# Fitting an antibody to an arginine-rich patch

An arginine at the end of a helix, with two more arginines close by, is the landmark of this site on a DUF2000 domain-containing protein from Actinomycetes. Around it lie acidic side chains, a histidine and some nonpolar surface. The binder is an antibody Fv, made of heavy-chain and light-chain variable domains.

Target sequence: MQTKVALVLREDLPTAHAANTSAVLALSLGGRIGDSVGRDGEDASGGVHPGLNTHPIPVLTASAQELHLLLERARTTEGVQFVSLTETARRARDYEDYLTDLKATGAEELEYLGVIVHGPRSSVSRLTRRFSLL

Starting design: VH: EVQLLESGGGLVQPGGSLRLTCATSGFDISPTTMSWVRQAPGKGLEWVSSYSGGNDSTYYADSVKGRFTISRDNSKSTLSLHMNSLRAEDSALYFCAKSLEGLLFPMGFDSWGQGTLVTVSS VL: DIQMTQSPSTLSASVGDRVTITCRASQSISYSLAWYQQKPGKAPKLLIYTADTLESGVPSRFSGSGSGTEFTLTISSLQPDDFATYYCQHYTSYPYTFGQGTKVEIK

Every structure and outcome here is a computer prediction, and none comes from an experiment. Residues are numbered sequentially along each chain, not by a standard antibody scheme. Each variant is built on the running best and compared with it, beginning with the starting design.

## 1. Heavy-chain L104→K

What happens when heavy-chain L104, a CDR-H3 leucine resting against the target's V24, L85, A89 and R90, becomes lysine?

Predicted binding is greatly reduced, and the variant cannot be placed reliably on the target. The likely problem is a positive charge pushed into a largely nonpolar patch with an arginine at its edge.

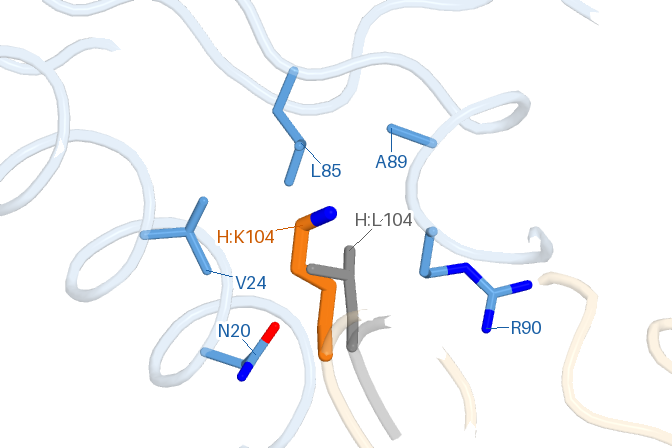
Heavy-chain L104→K near the target's V24, L85, A89 and R90, with the old side chain in gray, the new one in orange and target residues in blue. Dashes in these pictures mark polar contacts in a single prediction; the description keeps to bonds found in a majority of the models.

## 2. Heavy-chain L103→A

Heavy-chain L103 lies against the target's A89, A92, Y95 and Y98, and its backbone hydrogen-bonds to that of A92. How does alanine fare here?

It ranks far lower, with no dependable binding geometry. Alanine can make the same backbone bond in principle, so the lost side-chain bulk probably matters.

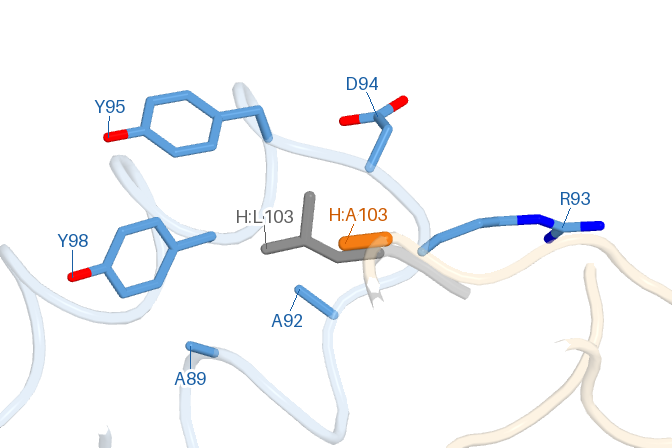
Heavy-chain L103→A beside the target's A89, A92, Y95 and Y98.

## 3. Heavy-chain L103→V with light-chain S28→L and S30→D

What if the same leucine becomes valine while two CDR-L1 serines change? Light-chain S28, which grazes the target's D12 and P14, becomes leucine, and light-chain S30, which sits against P14, becomes aspartate.

The combination is predicted to weaken binding, and its position on the target is uncertain. Valine may be too short to stand in for leucine, but the three mutations cannot be judged separately.

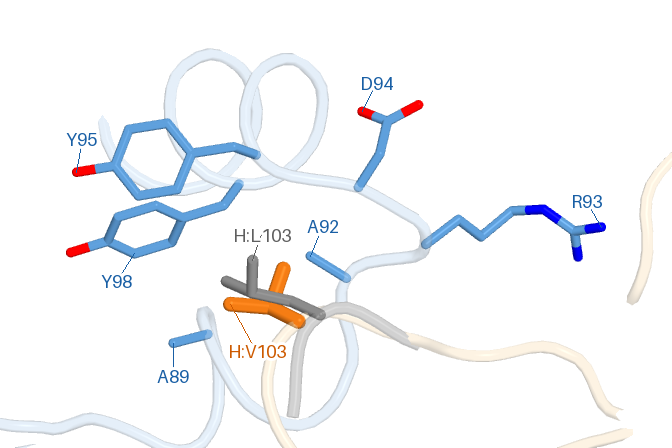
Heavy-chain L103→V near the target's A89, A92, Y95 and Y98.

## 4. Heavy-chain M107→L

Heavy-chain M107 touches the target's R91 and R93. What does leucine, of similar size and also nonpolar, do in its place?

This variant ranks lower and yields no trustworthy model of the complex. Leucine's branched shape may fit poorly beside the arginines, though there are no contacts to confirm it.

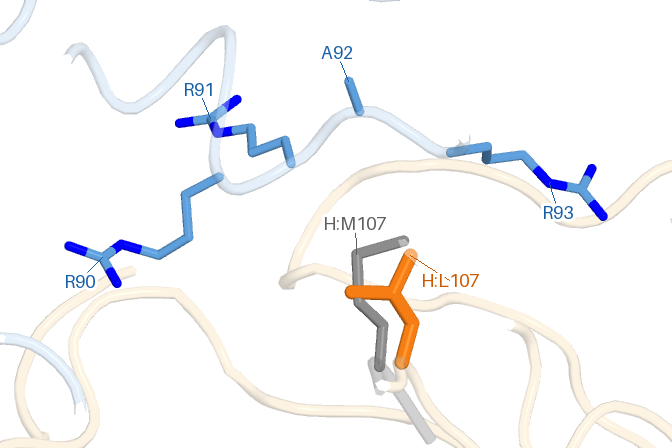
Heavy-chain M107→L beside the target's R91 and R93.

## 5. Light-chain S30→V

How does the design respond when light-chain S30, next to the target's P14, becomes valine?

Predicted binding is essentially unchanged, so the starting design remains the running best. Valine touches the target's H17 as well as P14, and light-chain T53 gains a hydrogen bond to R91. These gains may be offset as heavy-chain L104 loses contact with A89, heavy-chain F105 with A16, and light-chain Y31 with R91.

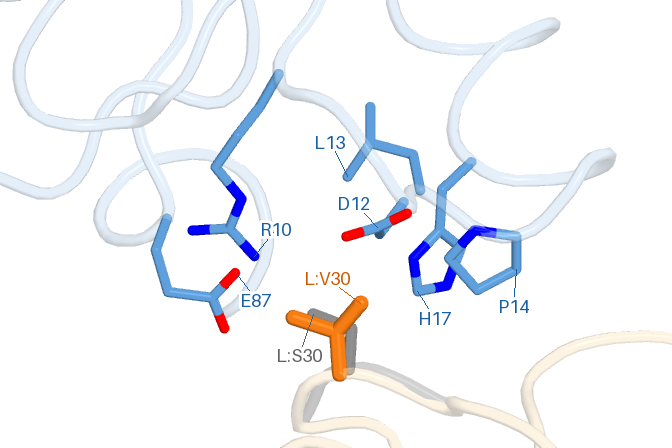
Light-chain S30→V near the target's P14 and H17.

## 6. Light-chain S30→G

What if that serine beside the target's P14 becomes glycine?

Predicted binding is improved, and this variant becomes the running best. Glycine only brushes P14. Elsewhere, heavy-chain L103 gains a backbone hydrogen bond with the target's R93, while heavy-chain F105 loses contact with A16. Removing the side chain may let the antibody settle slightly differently, which would explain effects in the other chain.

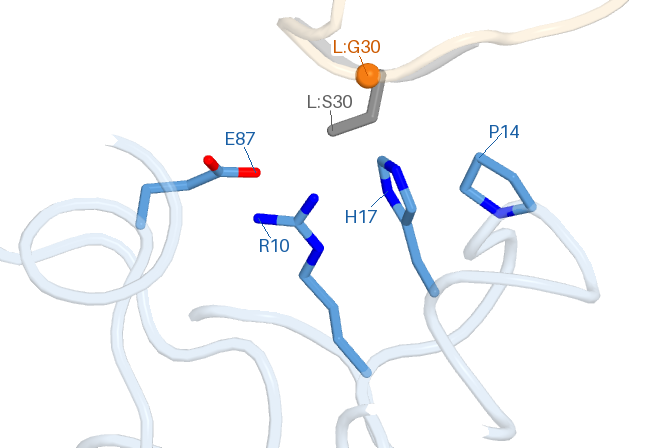
Light-chain S30→G near the target's P14 and H17.

## 7. Light-chain T53→K

In the running best, light-chain T53 of CDR-L2 makes only glancing contact with the target's R91. What does lysine do here?

It is predicted to strengthen binding and is carried forward. The lysine hydrogen-bonds to the backbone of R91 and forms a salt bridge with the target's D101. Its length probably brings a positive charge to oxygens that threonine cannot reach, even on this arginine-rich surface.

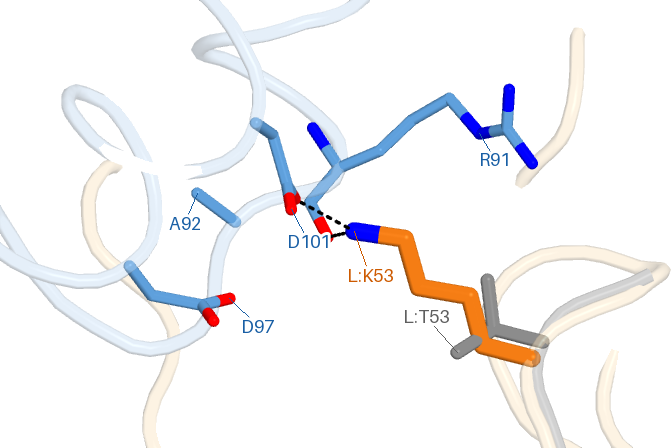
Light-chain T53→K with the target's R91 and D101.

## 8. Heavy-chain L104→N

Heavy-chain L104 now contacts the target's L85, A89 and R90. How does asparagine, polar but uncharged, compare?

The variant ranks lower. Asparagine touches the target's N20 instead, and neighboring heavy-chain L103 loses contact with A92 and Y98. As with lysine, the patch seems poorly served by a side chain without a broad nonpolar surface.

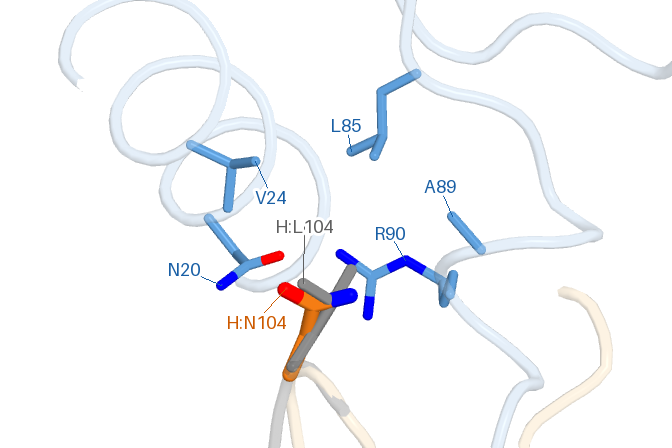
Heavy-chain L104→N near the target's N20, L85, A89 and R90.

## 9. Heavy-chain L104→Y with light-chain S32→D and T92→V

What comes of changing three interface residues together? Heavy-chain L104, against the target's L85, A89 and R90, becomes tyrosine. Light-chain S32, hydrogen-bonded to H17, becomes aspartate, and light-chain T92, against P14 and H17, becomes valine.

The variant ranks higher, and all three mutations enter the running best. Tyrosine keeps the leucine's partners and also covers the target's N20 and V24. Aspartate retains the bond to H17 and adds a salt bridge with R90, while valine preserves the threonine's contacts. Heavy-chain M107 regains contact with R91, although heavy-chain L103 leaves A89, A92 and Y98. Both the broad ring and the new charge pair are plausible contributors, but neither is tested alone.

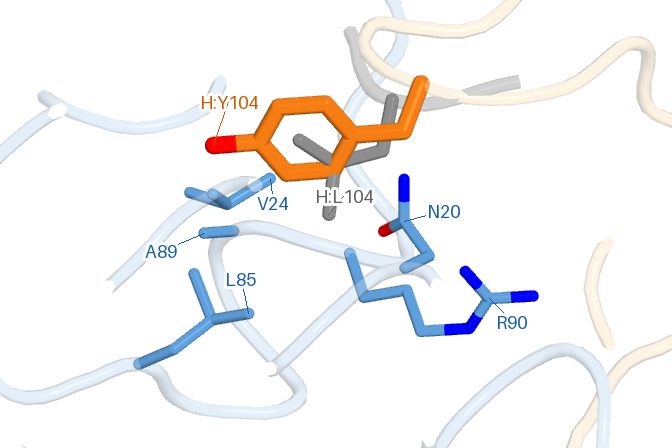
Heavy-chain L104→Y among the target's N20, V24, L85, A89 and R90.

## 10. Light-chain T50→G

Light-chain T50 leans on the target's R91 and hydrogen-bonds to it through both backbone and side chain. What is the effect of glycine?

Predicted binding is reduced. Glycine hardly meets R91, and light-chain K53 loses its bond to that residue's backbone. A new contact between heavy-chain M107 and the target's R93 does not compensate. The threonine probably helps hold R91 in place for the surrounding residues.

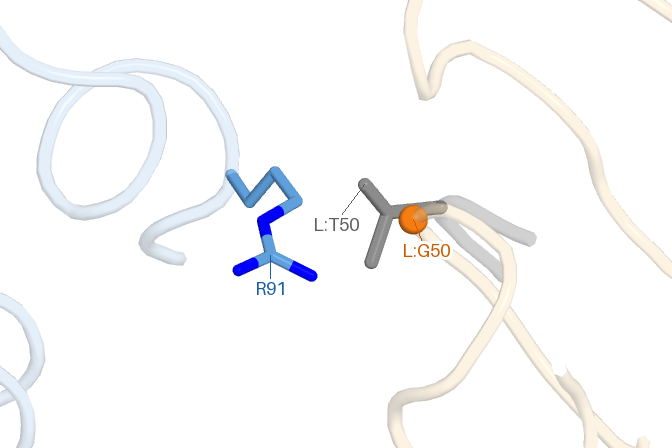
Light-chain T50→G beside the target's R91.

## 11. Light-chain Y31→N

The ring of light-chain Y31 contacts the target's E87, R91 and E111, and the tyrosine hydrogen-bonds to E111. What happens with asparagine?

This mutation is predicted to weaken binding severely. Asparagine hydrogen-bonds to E87 and still touches R91, and light-chain D32 moves against H17, but the link to E111 is gone. A short amide apparently cannot replace the ring's surface and reach.

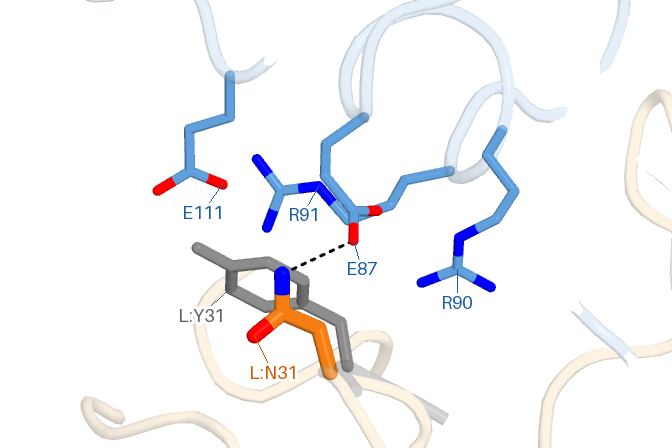
Light-chain Y31→N near the target's E87, R91 and E111.

## 12. Light-chain S28→Y, Y49→M and V92→K

How does this set of light-chain mutations fare? S28, at the fringe of the target's P14, becomes tyrosine. Y49, a framework residue against the target's R93, becomes methionine, and V92, against the target's P14 and H17, becomes lysine.

The variant ranks much lower. The new tyrosine just skims the target's R10, methionine keeps little contact with R93, and lysine still meets P14 and H17. Light-chain K53 gains a salt bridge with D97 but loses its bond to the R91 backbone. Heavy-chain M107 also leaves R91, while heavy-chain L103 regains A92. Looser contact with the arginines may be responsible, but no single mutation can be blamed.

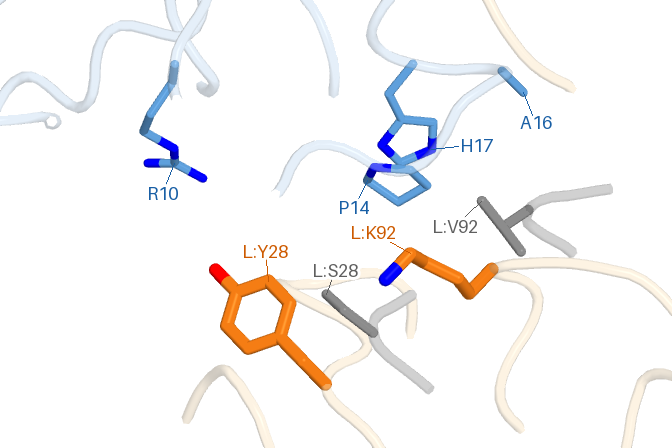
Light-chain V92→K and S28→Y near the target's R10, P14 and H17.

## 13. Heavy-chain M107→F

Heavy-chain M107 now touches the target's R91. What does phenylalanine make of the position?

The ranking stays about level, and methionine is retained. The ring contacts the target's R91, A92 and R93, yet the wider footprint brings no clear predicted gain. A flat ring may fit beside arginines more easily than leucine does, although leucine was tried in an earlier design.

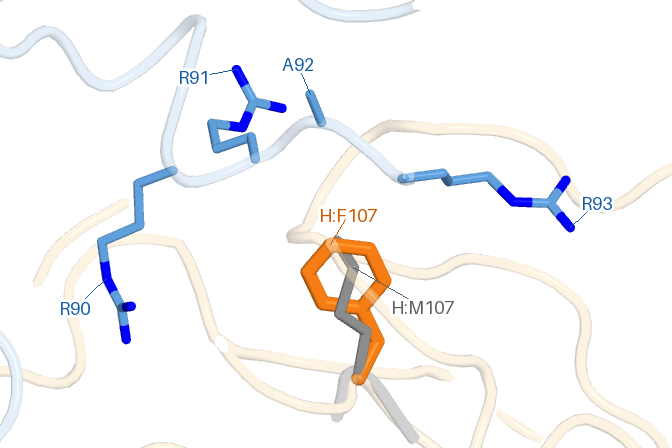
Heavy-chain M107→F alongside the target's R91, A92 and R93.

## 14. Heavy-chain G102→M

Heavy-chain G102 lightly touches the target's A92 and R93. What follows when it becomes methionine?

Predicted binding is reduced. Methionine makes fuller contact with both residues, but heavy-chain M107 loses contact with R91. The added side chain may crowd the loop or restrict a backbone shape that glycine permits.

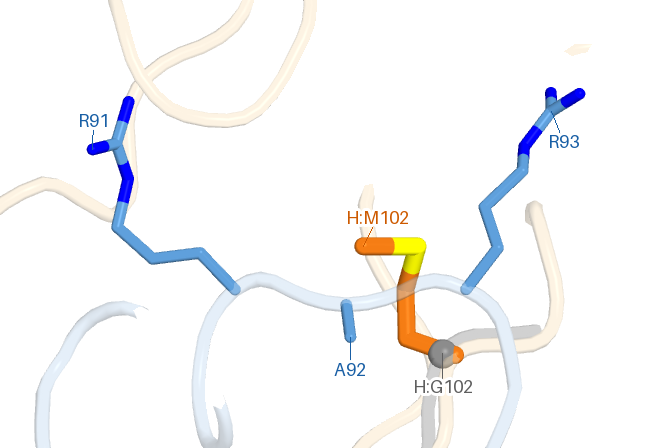
Heavy-chain G102→M near the target's R91, A92 and R93.

## 15. Heavy-chain L103→R and F105→L with light-chain D52→S

What do these three mutations do together? Heavy-chain L103, backbone-bonded to the target's A92 and R93 and resting against D94 and Y95, becomes arginine. Heavy-chain F105, against N20 and R90, becomes leucine. Light-chain D52, salt-bridged to R91, becomes serine.

Together they are predicted to weaken binding. The arginine keeps the backbone bonds and side-chain contacts, and adds contact with the target's A92. The new leucine scarcely reaches R90, and serine offers R91 a hydrogen bond in place of the salt bridge. Those two losses are the more visible explanations, though neither is isolated.

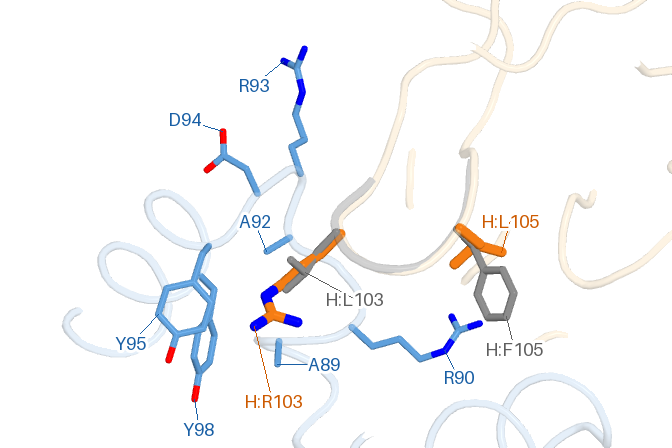
Heavy-chain L103→R and F105→L near the target's R90, A92, R93, D94 and Y95.

## 16. Light-chain Y31→Q

Light-chain Y31 spans the target's E87, R91 and E111. How does glutamine, an amide longer than asparagine, perform?

Predicted binding is sharply reduced. Glutamine makes only faint contact with these residues, and light-chain T50 loses its hydrogen bonds to R91. Both amides fall well short of tyrosine, which suggests that the aromatic ring matters as well as the ability to hydrogen-bond.

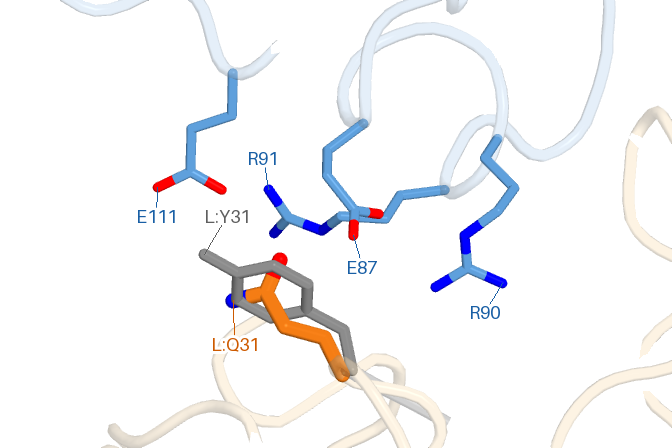
Light-chain Y31→Q near the target's E87, R91 and E111.

## 17. Heavy-chain G102→V with light-chain T50→W and K53→M

What happens when heavy-chain G102, at the edge of the target's A92 and R93, becomes valine while two CDR-L2 residues change? Light-chain T50, hydrogen-bonded to R91, becomes tryptophan, and light-chain K53, bonded to the R91 backbone and D101, becomes methionine.

This variant ranks far lower, and no reliable placement emerges. It adds bulk at two small residues and removes a threonine hydroxyl and a lysine charge. Crowding and lost polar bonds are both plausible causes, but their shares are unknown.

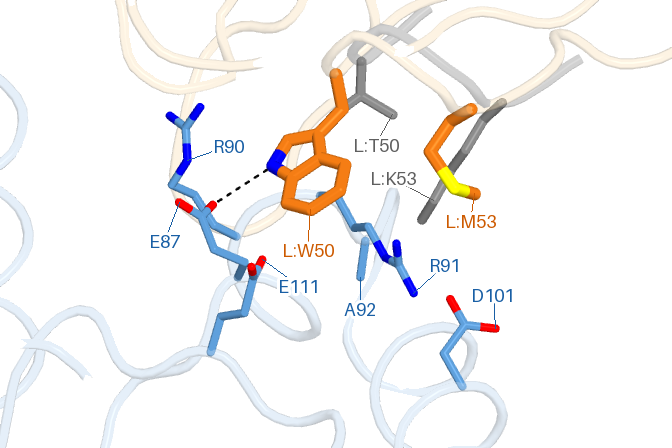
Light-chain T50→W and K53→M near the target's R91 and D101.

## What this target wants from a binder

The best design overall is variant 9, carrying heavy-chain L104→Y and light-chain S30→G, S32→D, T53→K and T92→V. It ranks far higher than the starting design, and its interface is predicted with confidence.

Final design: VH: EVQLLESGGGLVQPGGSLRLTCATSGFDISPTTMSWVRQAPGKGLEWVSSYSGGNDSTYYADSVKGRFTISRDNSKSTLSLHMNSLRAEDSALYFCAKSLEGLYFPMGFDSWGQGTLVTVSS VL: DIQMTQSPSTLSASVGDRVTITCRASQSIGYDLAWYQQKPGKAPKLLIYTADKLESGVPSRFSGSGSGTEFTLTISSLQPDDFATYYCQHYVSYPYTFGQGTKVEIK

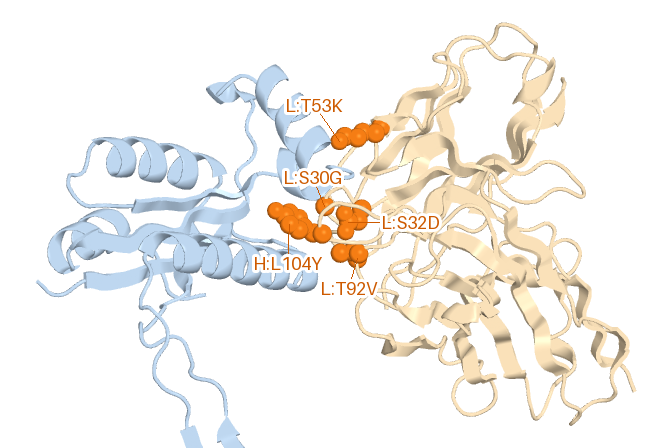
The whole final complex, with the target in pale blue, the binder in pale orange and side chains that differ from the start as orange spheres.

The predictions favor surrounding the target's R91 with complementary groups: the ring of light-chain Y31, which also reaches E87 and E111, the hydroxyl of light-chain T50, and the long, positive light-chain K53, which links its backbone to D101. The best design also pairs light-chain D52 with R91 and light-chain D32 with R90 and H17, though neither aspartate is tested alone.

In CDR-H3, the models favor a large, mostly nonpolar side chain at heavy-chain 104 over the target's V24, L85 and A89. Heavy-chain 103 appears to need some length, with its backbone bonded to the target's A92 and R93. Methionine or phenylalanine suits heavy-chain 107, and heavy-chain F105 supplies a ring beside N20 and R90. Glycine is preferred at light-chain 30 and heavy-chain 102.

The predictions argue against lysine or asparagine at heavy-chain 104, alanine at heavy-chain 103, leucine at heavy-chain 107, amides at light-chain 31 and glycine at light-chain 50. They also caution against adding contact for its own sake, since a side chain that touches more of the target can cost its neighbors their hold.